The target is the cyanophage baseplate Pam3 plug gp18 domain-containing protein from an Acetobacteraceae bacterium.

Target sequence: MSEAFLIPISALSDQKFTLEIQNQKLQLHLRQRKYGLYCDLWINDVLRLAGRLCLDRTFLLQDSTRPLQGDFIFIDTQGQEDPDYSALGERFKLYFQSM

Starting nanobody (VHH), numbered sequentially along the chain: QVQLVESGGGLVQAGGSLRLSCAASGNLPENATMGWYRQTPGSQRELVATIDVRGGGFAGNTNYVDSVKGRFTISGDNAKNTVYLQMSSLKPEDTAVYYCNLRITNPRLQIRADYWGQGTQVTVSS

Folding the sequences together gives this model.
């Protein structure tokens, strides 16, 4: 059974944070740019996503999840808009969904 | 949003008292641990005290490093989402930058996230 875990994030145009998931070290860097919110993501200090555009209800890693058994997904709790920095953590929530 | 803001640090004479506060913005998670760590230059952060967060509020379970037992008390105010560290009988050895921490875990999914405040300086003069 898959589960989703809410990743607390801040309403900031630039933030970087680390997580430990399934004994793997992850680092995420979220940056707001003109055309949307972009994510860089490292797993065990190896860059897996460089400048991935964050889209509503769209998994971030897709084919690049290994060794994670799961992926990240942004959810607009008030509609179907792509995430924007000004409402991160409230309207636009980030989840890790296990597989 | 999870932001941690510490306050209450300062300069105090040995034997004196201070109360540190750490306010957490947003709702507290269902399961977590909040607490205080301290760090002197050239050393790693060391645990000082923790308090469990259960059901979005502070539980009574606390833990202390041996060097502060009987002198420091950690507590929480559910209405303000604020954890306090009451420090008494302060010694020069307690001089450090004190950091608030929120640790969120999900053991079933093997997830751990640590959130830190910016730190507040405590200086105990002899």
């Amino acid at each position: 059974m898959s589960e989703a875990f809410l990743i607390p994030i801040s309403a900031l145009s630039d933030q970087k944070f680390t997580l430990e998931i399934q004994n793997q070290k992850l680092q995420l860097h979220l940056r707001q740019r003109k055309y949307g919110l972009y994510c860089d993501l490292w797993i065990n200090d190896v860059l897996r996503l460089a400048g991935r555009l964050c889209l509503d209800r769209t998994f971030l890693l897709q084919d690049s999840t290994r060794p994670l058994q799961g992926d990240f997904i942004f959810i607009d709790t008030q509609g179907q808009e792509d995430p924007d920095y000004s409402a991160l953590g409230e309207r636009f929530k980030l989840y890790f969904q296990s597989m | 949003q999870v932001q941690l803001v510490e306050s209450g640090g300062g300069l105090v004479q040995a034997g004196g008292s201070l109360r540190l506060s750490c306010a957490a913005s947003g709702n507290l998670p269902e399961n977590a641990t909040m607490g205080w760590y301290r760090q002197t230059p050239g050393s790693q952060r060391e645990l000082v005290a923790t308090i469990d967060v259960r059901g979005g509020g502070f539980a009574g379970n606390t833990n202390y490093v041996d060097s502060v037992k009987g002198r420091f008390t950690i507590s929480g105010d559910n209405a303000k989402n604020t954890v306090y560290l009451q420090m008494s009988s302060l010694k020069p050895e307690d001089t450090a930058v004190y950091y608030c921490n929120l640790r969120i875990t999900n053991p079933r999914l093997q997830i751990r996230a640590d959130y830190w405040g910016q730190g507040t300086q405590v200086t105990v003069s002899s």

All structures and binding changes here are computed from modelled interfaces, not measured.

## Step 1: R108N/A113P

Our calculations indicate that R108N/A113P disfavors complex formation with the target. In the starting design, R108 in the binder's CDR3 forms a salt bridge with target E3, and A113 grazes target L19. Asparagine gives up the charge, while proline restricts the backbone. The variant has no reliable pose, and either swap could be responsible.

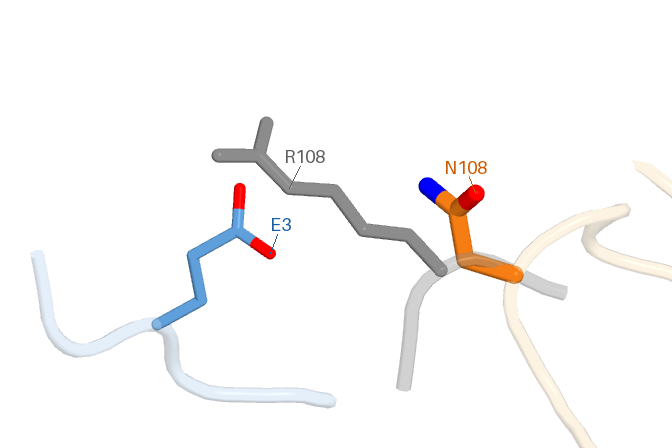
R108N laid onto the earlier design's pose near target E3, with the old side chain in gray, the new one in orange and target residues in blue. Each close-up shows one of several predicted models, with close polar atoms joined by dashes; only those that persist from model to model count as bonds in the text.

## Step 2: L109S

Per the model, L109S probably lowers affinity relative to the baseline. Leucine at this CDR3 position rests against target E3, and with serine the model cannot place the binder with confidence. Because this is a lone swap, it suggests that leucine's nonpolar bulk matters even beside a charged residue. The starting design remains the baseline.

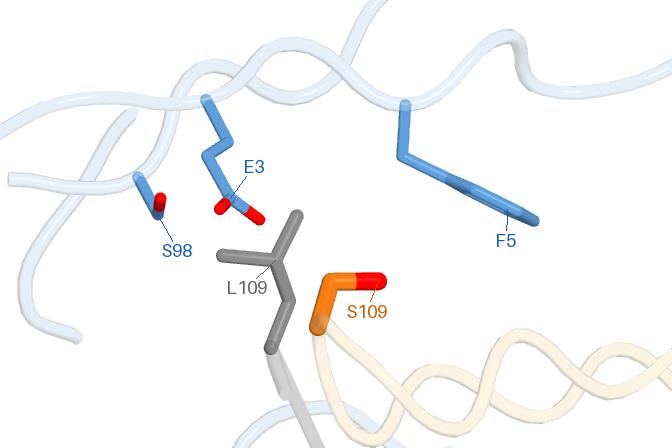
L109S with target E3, F5 and S98.

## Step 3: L109Y/Y115F

With L109Y/Y115F, affinity will probably fall below the baseline's. Tyrosine puts a broad ring where binder L109 meets target E3. Farther along CDR3, Y115 lies against target P8 and hydrogen bonds to its backbone, and phenylalanine lacks the hydroxyl for that bond. No dependable pose emerges to separate the two effects.

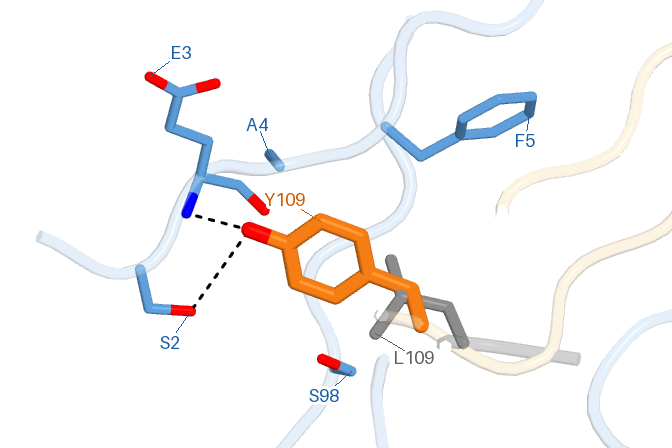
L109Y with target S2, E3, A4, F5 and S98.

## Step 4: I104V/R108D

Carrying I104V/R108D, the binder is predicted to hold the target more weakly than the baseline does. Valine shortens CDR3 residue I104, which sits against target F5 and P8. Aspartate replaces the salt-bridge partner of target E3 with a like charge. Repulsion and looser packing are both plausible, but the variant's placement is too uncertain to confirm either.

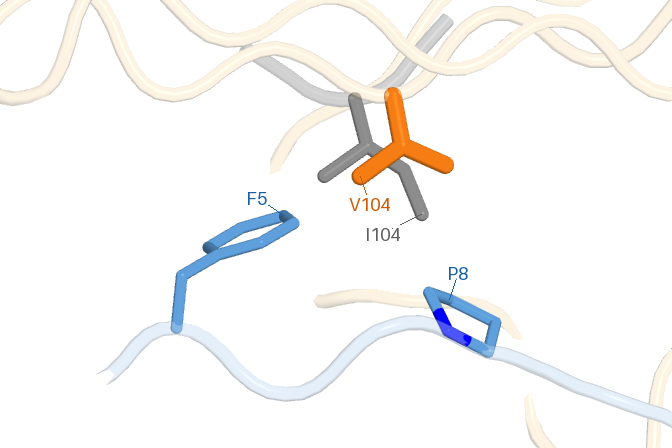
I104V with target F5 and P8.

## Step 5: N106S/A113F

Our calculations indicate that N106S/A113F strongly favors complex formation, and it becomes the baseline. Binder S106 touches target F5, as the asparagine did. Where A113 only brushed target L19, F113 lies against P8, F17 and L19, a nonpolar patch well suited to an aromatic ring. Filling that patch is the likeliest source of the gain, though neither swap is tested alone.

Elsewhere, binder L109 picks up target F5, and framework residue Q1 hydrogen bonds to the backbone of target I9. Binder V2 loses touch with target P8, and Y115 loses its hydrogen bond to that residue.

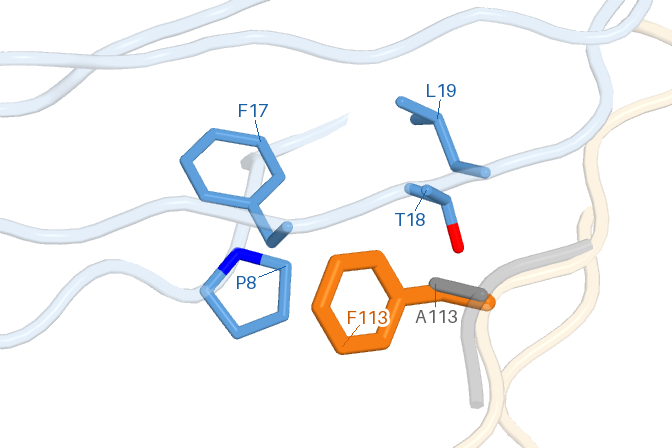
A113F with target P8, F17, T18 and L19.

## Step 6: S106T

Per the model, S106T probably lowers affinity relative to the new baseline. Serine and threonine both touch target F5, so the contacts do not explain the drop. Threonine's extra methyl group may crowd the site or shift the loop's preferred shape.

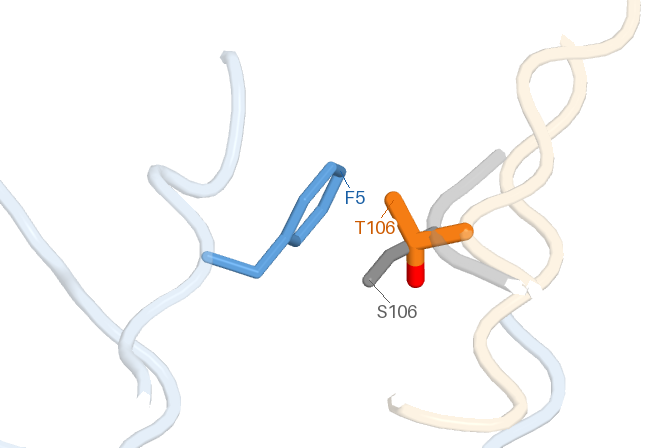
S106T with target F5.

## Step 7: I104Y/L109A

With I104Y/L109A, affinity will probably drop sharply. In the baseline, binder I104 and L109 both lean on target F5, and L109 also meets E3. The swaps add a large ring at one position and remove most of the side chain at the other. The model finds no convincing pose, perhaps because the fit around F5 is disturbed.

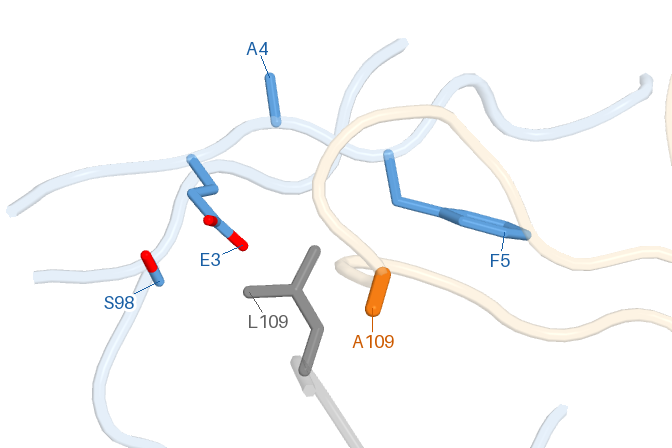
L109A laid onto the earlier design's pose, with target E3, A4, F5 and S98.

## Step 8: L109Q/F113Q

Carrying L109Q/F113Q, the binder is predicted to interact far more weakly than the baseline. Polar amides replace both the leucine on target E3 and F5 and the phenylalanine on target P8, F17 and L19. Burying an amide without hydrogen-bond partners is costly, which may be why this variant cannot be positioned reliably.

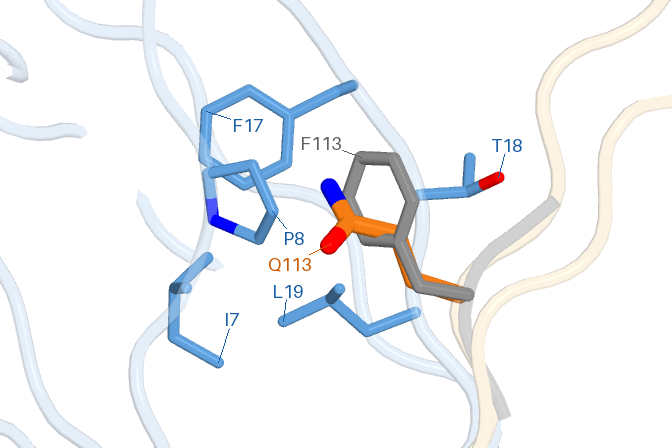
F113Q with target I7, P8, F17, T18 and L19.

## Step 9: F113W

Our calculations indicate that F113W is roughly neutral toward complex formation. Tryptophan keeps the contacts with target P8, F17 and L19 and extends to I7, while binder L109 gains target S98. The patch appears to have room for a larger aromatic, but the added contact brings no clear benefit. The baseline keeps F113.

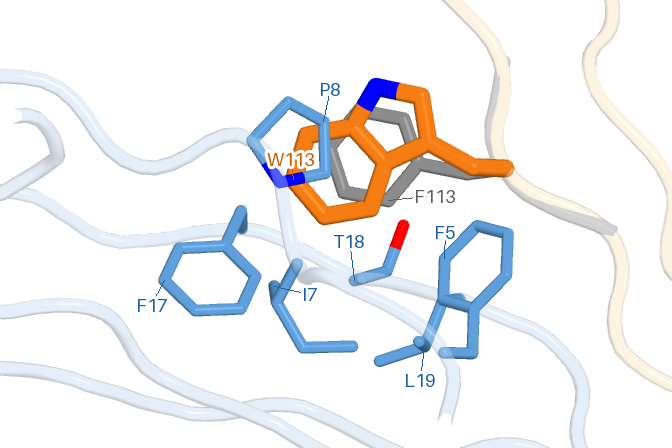
F113W with target F5, I7, P8, F17, T18 and L19.

## Step 10: R108H/Q110Y

Per the model, R108H/Q110Y probably lowers affinity by a wide margin. Histidine is shorter than arginine and mostly uncharged at neutral pH, making it a poor salt-bridge partner for target E3. Binder Q110, also in CDR3, rests on target Q22 and shares a backbone hydrogen bond with it. Tyrosine could in principle keep that bond, but the pose is too doubtful to tell.

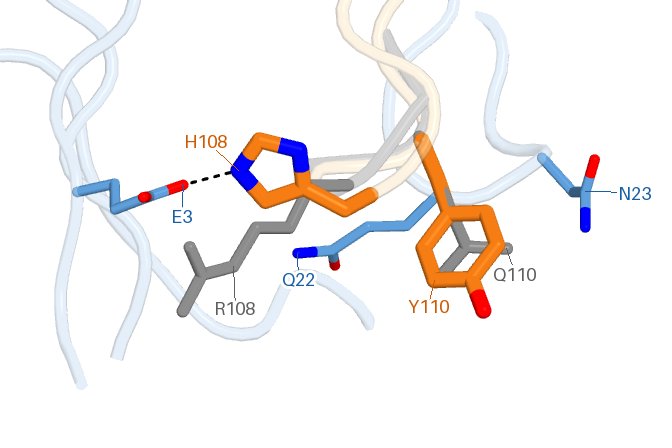
R108H/Q110Y with target E3, Q22 and N23.

## Step 11: T105Y/R108P

With T105Y/R108P, affinity will probably decrease steeply. Binder T105 makes only glancing contact with target F5, and tyrosine adds considerable bulk there. Proline removes the charge that pairs with target E3 and stiffens CDR3. The model settles on no trustworthy arrangement, so the loss cannot be assigned to one swap.

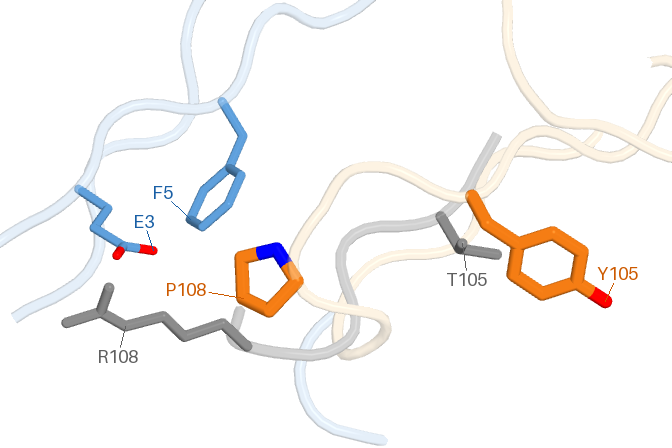
T105Y/R108P with target E3 and F5.

## Step 12: Q110V/R112W

Carrying Q110V/R112W, the binder is expected to interact much more weakly than the baseline. Binder Q110 and R112 form backbone hydrogen bonds with target Q22 and E20, respectively, and R112 also makes a salt bridge with E20. The swaps put hydrophobic side chains on this polar stretch and remove the charge pairing. No credible pose results, suggesting that backbone bonding alone is not enough here.

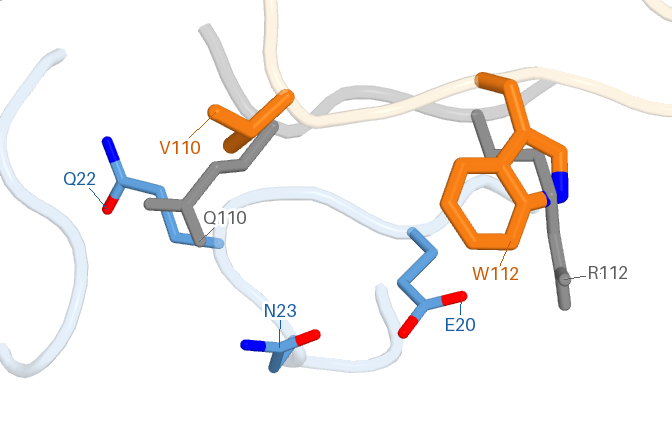
Q110V/R112W laid onto the earlier design's pose, with target E20, Q22 and N23.

## Step 13: I111V

Our calculations indicate that I111V favors complex formation, and it is carried forward. In the baseline, CDR3 residue I111 contacts target F5, I21 and F96. Valine keeps F5 and I21 but no longer reaches F96, and binder Q1 loses its hydrogen bond to target I9. These losses do not explain the improvement. One possibility is that the shorter side chain lets the loop sit more comfortably while staying nonpolar.

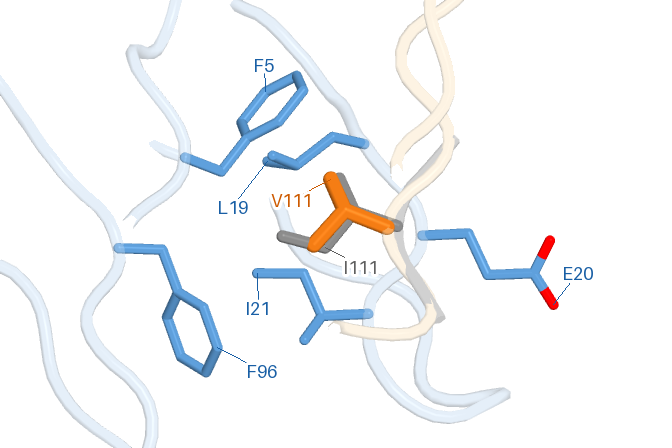
I111V with target F5, L19, E20, I21 and F96.

## Step 14: V111A/Y115N

Per the model, V111A/Y115N probably lowers affinity relative to the V111 baseline. Alanine still touches target F5 but falls short of I21, and N115 makes no lasting contact where tyrosine covered target P8. The loosening spreads: binder R112 no longer packs against target E20, and F113 lets go of target L19. Together, the smaller side chains seem to leave the interface underfilled.

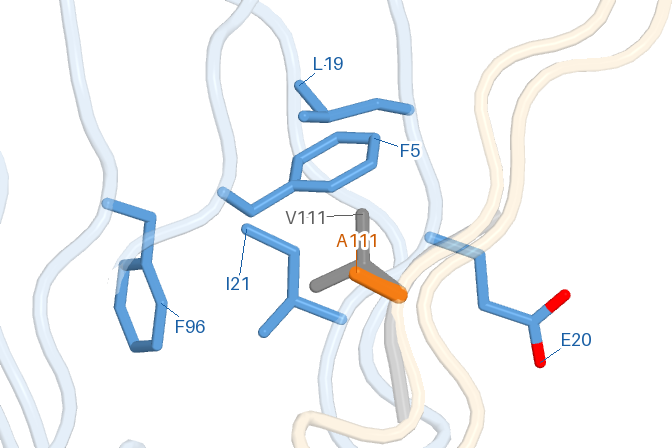
V111A with target F5, L19, E20, I21 and F96.

## Step 15: G57R/Y115W

With G57R/Y115W, affinity will probably increase, and both swaps join the baseline. Binder position 57, in CDR2, has no persistent target contact as either glycine or arginine. W115 lies on target P8 as tyrosine did, offering a broader aromatic face to the proline ring. Binder I104 regains contact with P8, and Q1 hydrogen bonds to target S10. Its location makes tryptophan the likelier contributor, but an indirect effect of R57 cannot be excluded.

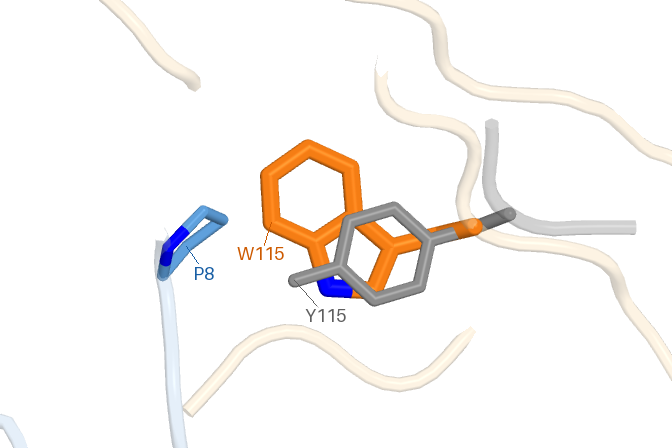
Y115W with target P8.

## Step 16: S106Y

Carrying S106Y, the binder is predicted to form a far weaker interaction than the baseline. Serine sits against target F5, and with tyrosine in its place the binder has no well-defined position. Taken with the smaller loss for threonine, this suggests that the site has little room to spare.

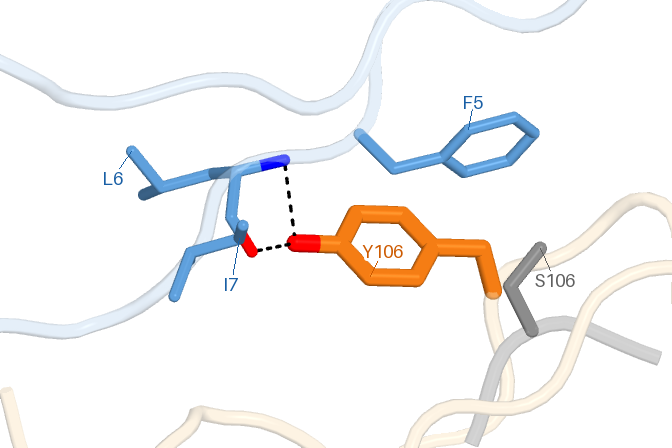
S106Y with target F5, L6 and I7.

## Step 17: I104F/L109F

Our calculations indicate that I104F/L109F strongly disfavors complex formation. In the baseline, binder I104 contacts target F5 and P8, while L109 fits against target E3, A4, F5 and S98. Both replacements stay hydrophobic, yet the model cannot seat the variant reliably. Shape probably matters, with at least one of these sites unable to take a rigid ring.

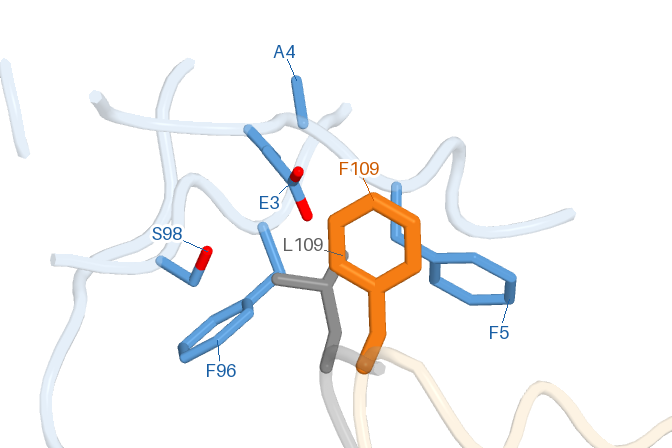
L109F with target E3, A4, F5, F96 and S98.

## Step 18: V111R/F113L

Per the model, V111R/F113L probably lowers affinity substantially. Arginine brings a long, charged side chain to the spot where valine meets target F5 and I21. Leucine offers less surface than F113, which in this baseline spans target F5, I7, P8, F17 and L19. Burying the charge looks especially costly, but with an uncertain pose and two swaps, that remains an inference.

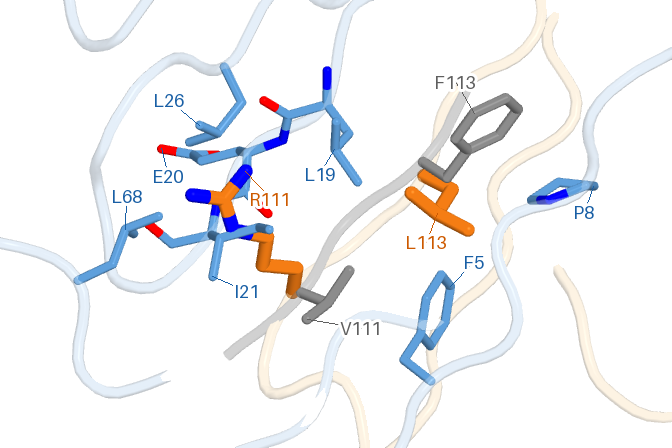
V111R/F113L laid onto the earlier design's pose, with target F5, P8, L19, E20, I21, L26 and L68.

## The resulting design

The best design overall comes from step 15 and carries G57R/N106S/I111V/A113F/Y115W. It is predicted to bind far better than the starting nanobody, with moderate confidence in the modelled interface.

Final sequence: QVQLVESGGGLVQAGGSLRLSCAASGNLPENATMGWYRQTPGSQRELVATIDVRGGRFAGNTNYVDSVKGRFTISGDNAKNTVYLQMSSLKPEDTAVYYCNLRITSPRLQVRFDWWGQGTQVTVSS

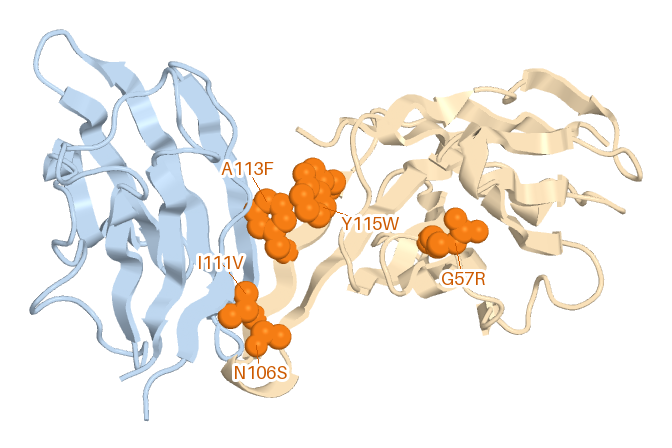
The whole final complex, with the target in pale blue, the binder in pale orange and side chains that differ from the start as orange spheres.

## What this target wants from a binder

The predictions favor a CDR3 that covers the target's nonpolar surface around F5, P8, F17, L19 and I21, with a small addition from binder Q1 at target S10. Aromatics suit binder positions 113 and 115. Phenylalanine and tryptophan do about equally well at 113, and the best design has tryptophan at 115, over target P8.

Around target F5, the predictions favor a close fit from small or aliphatic binder residues: I104, S106, L109 and V111. Single swaps support serine over threonine or tyrosine at 106, leucine over serine at 109, and valine over isoleucine at 111. On the polar side, the favored design keeps binder R108 and R112 paired with target E3 and E20, and the backbones of binder Q110 and R112 bonded to target Q22 and E20.

The modelled losses argue against removing either of those arginines, placing aromatic rings at 104, 106 or 109, putting polar or charged side chains at 109, 111 or 113, and trimming 111 and 115 until they lose their packing. Most of these warnings rest on paired swaps with uncertain poses, so they apply more firmly to the combinations than to any one residue.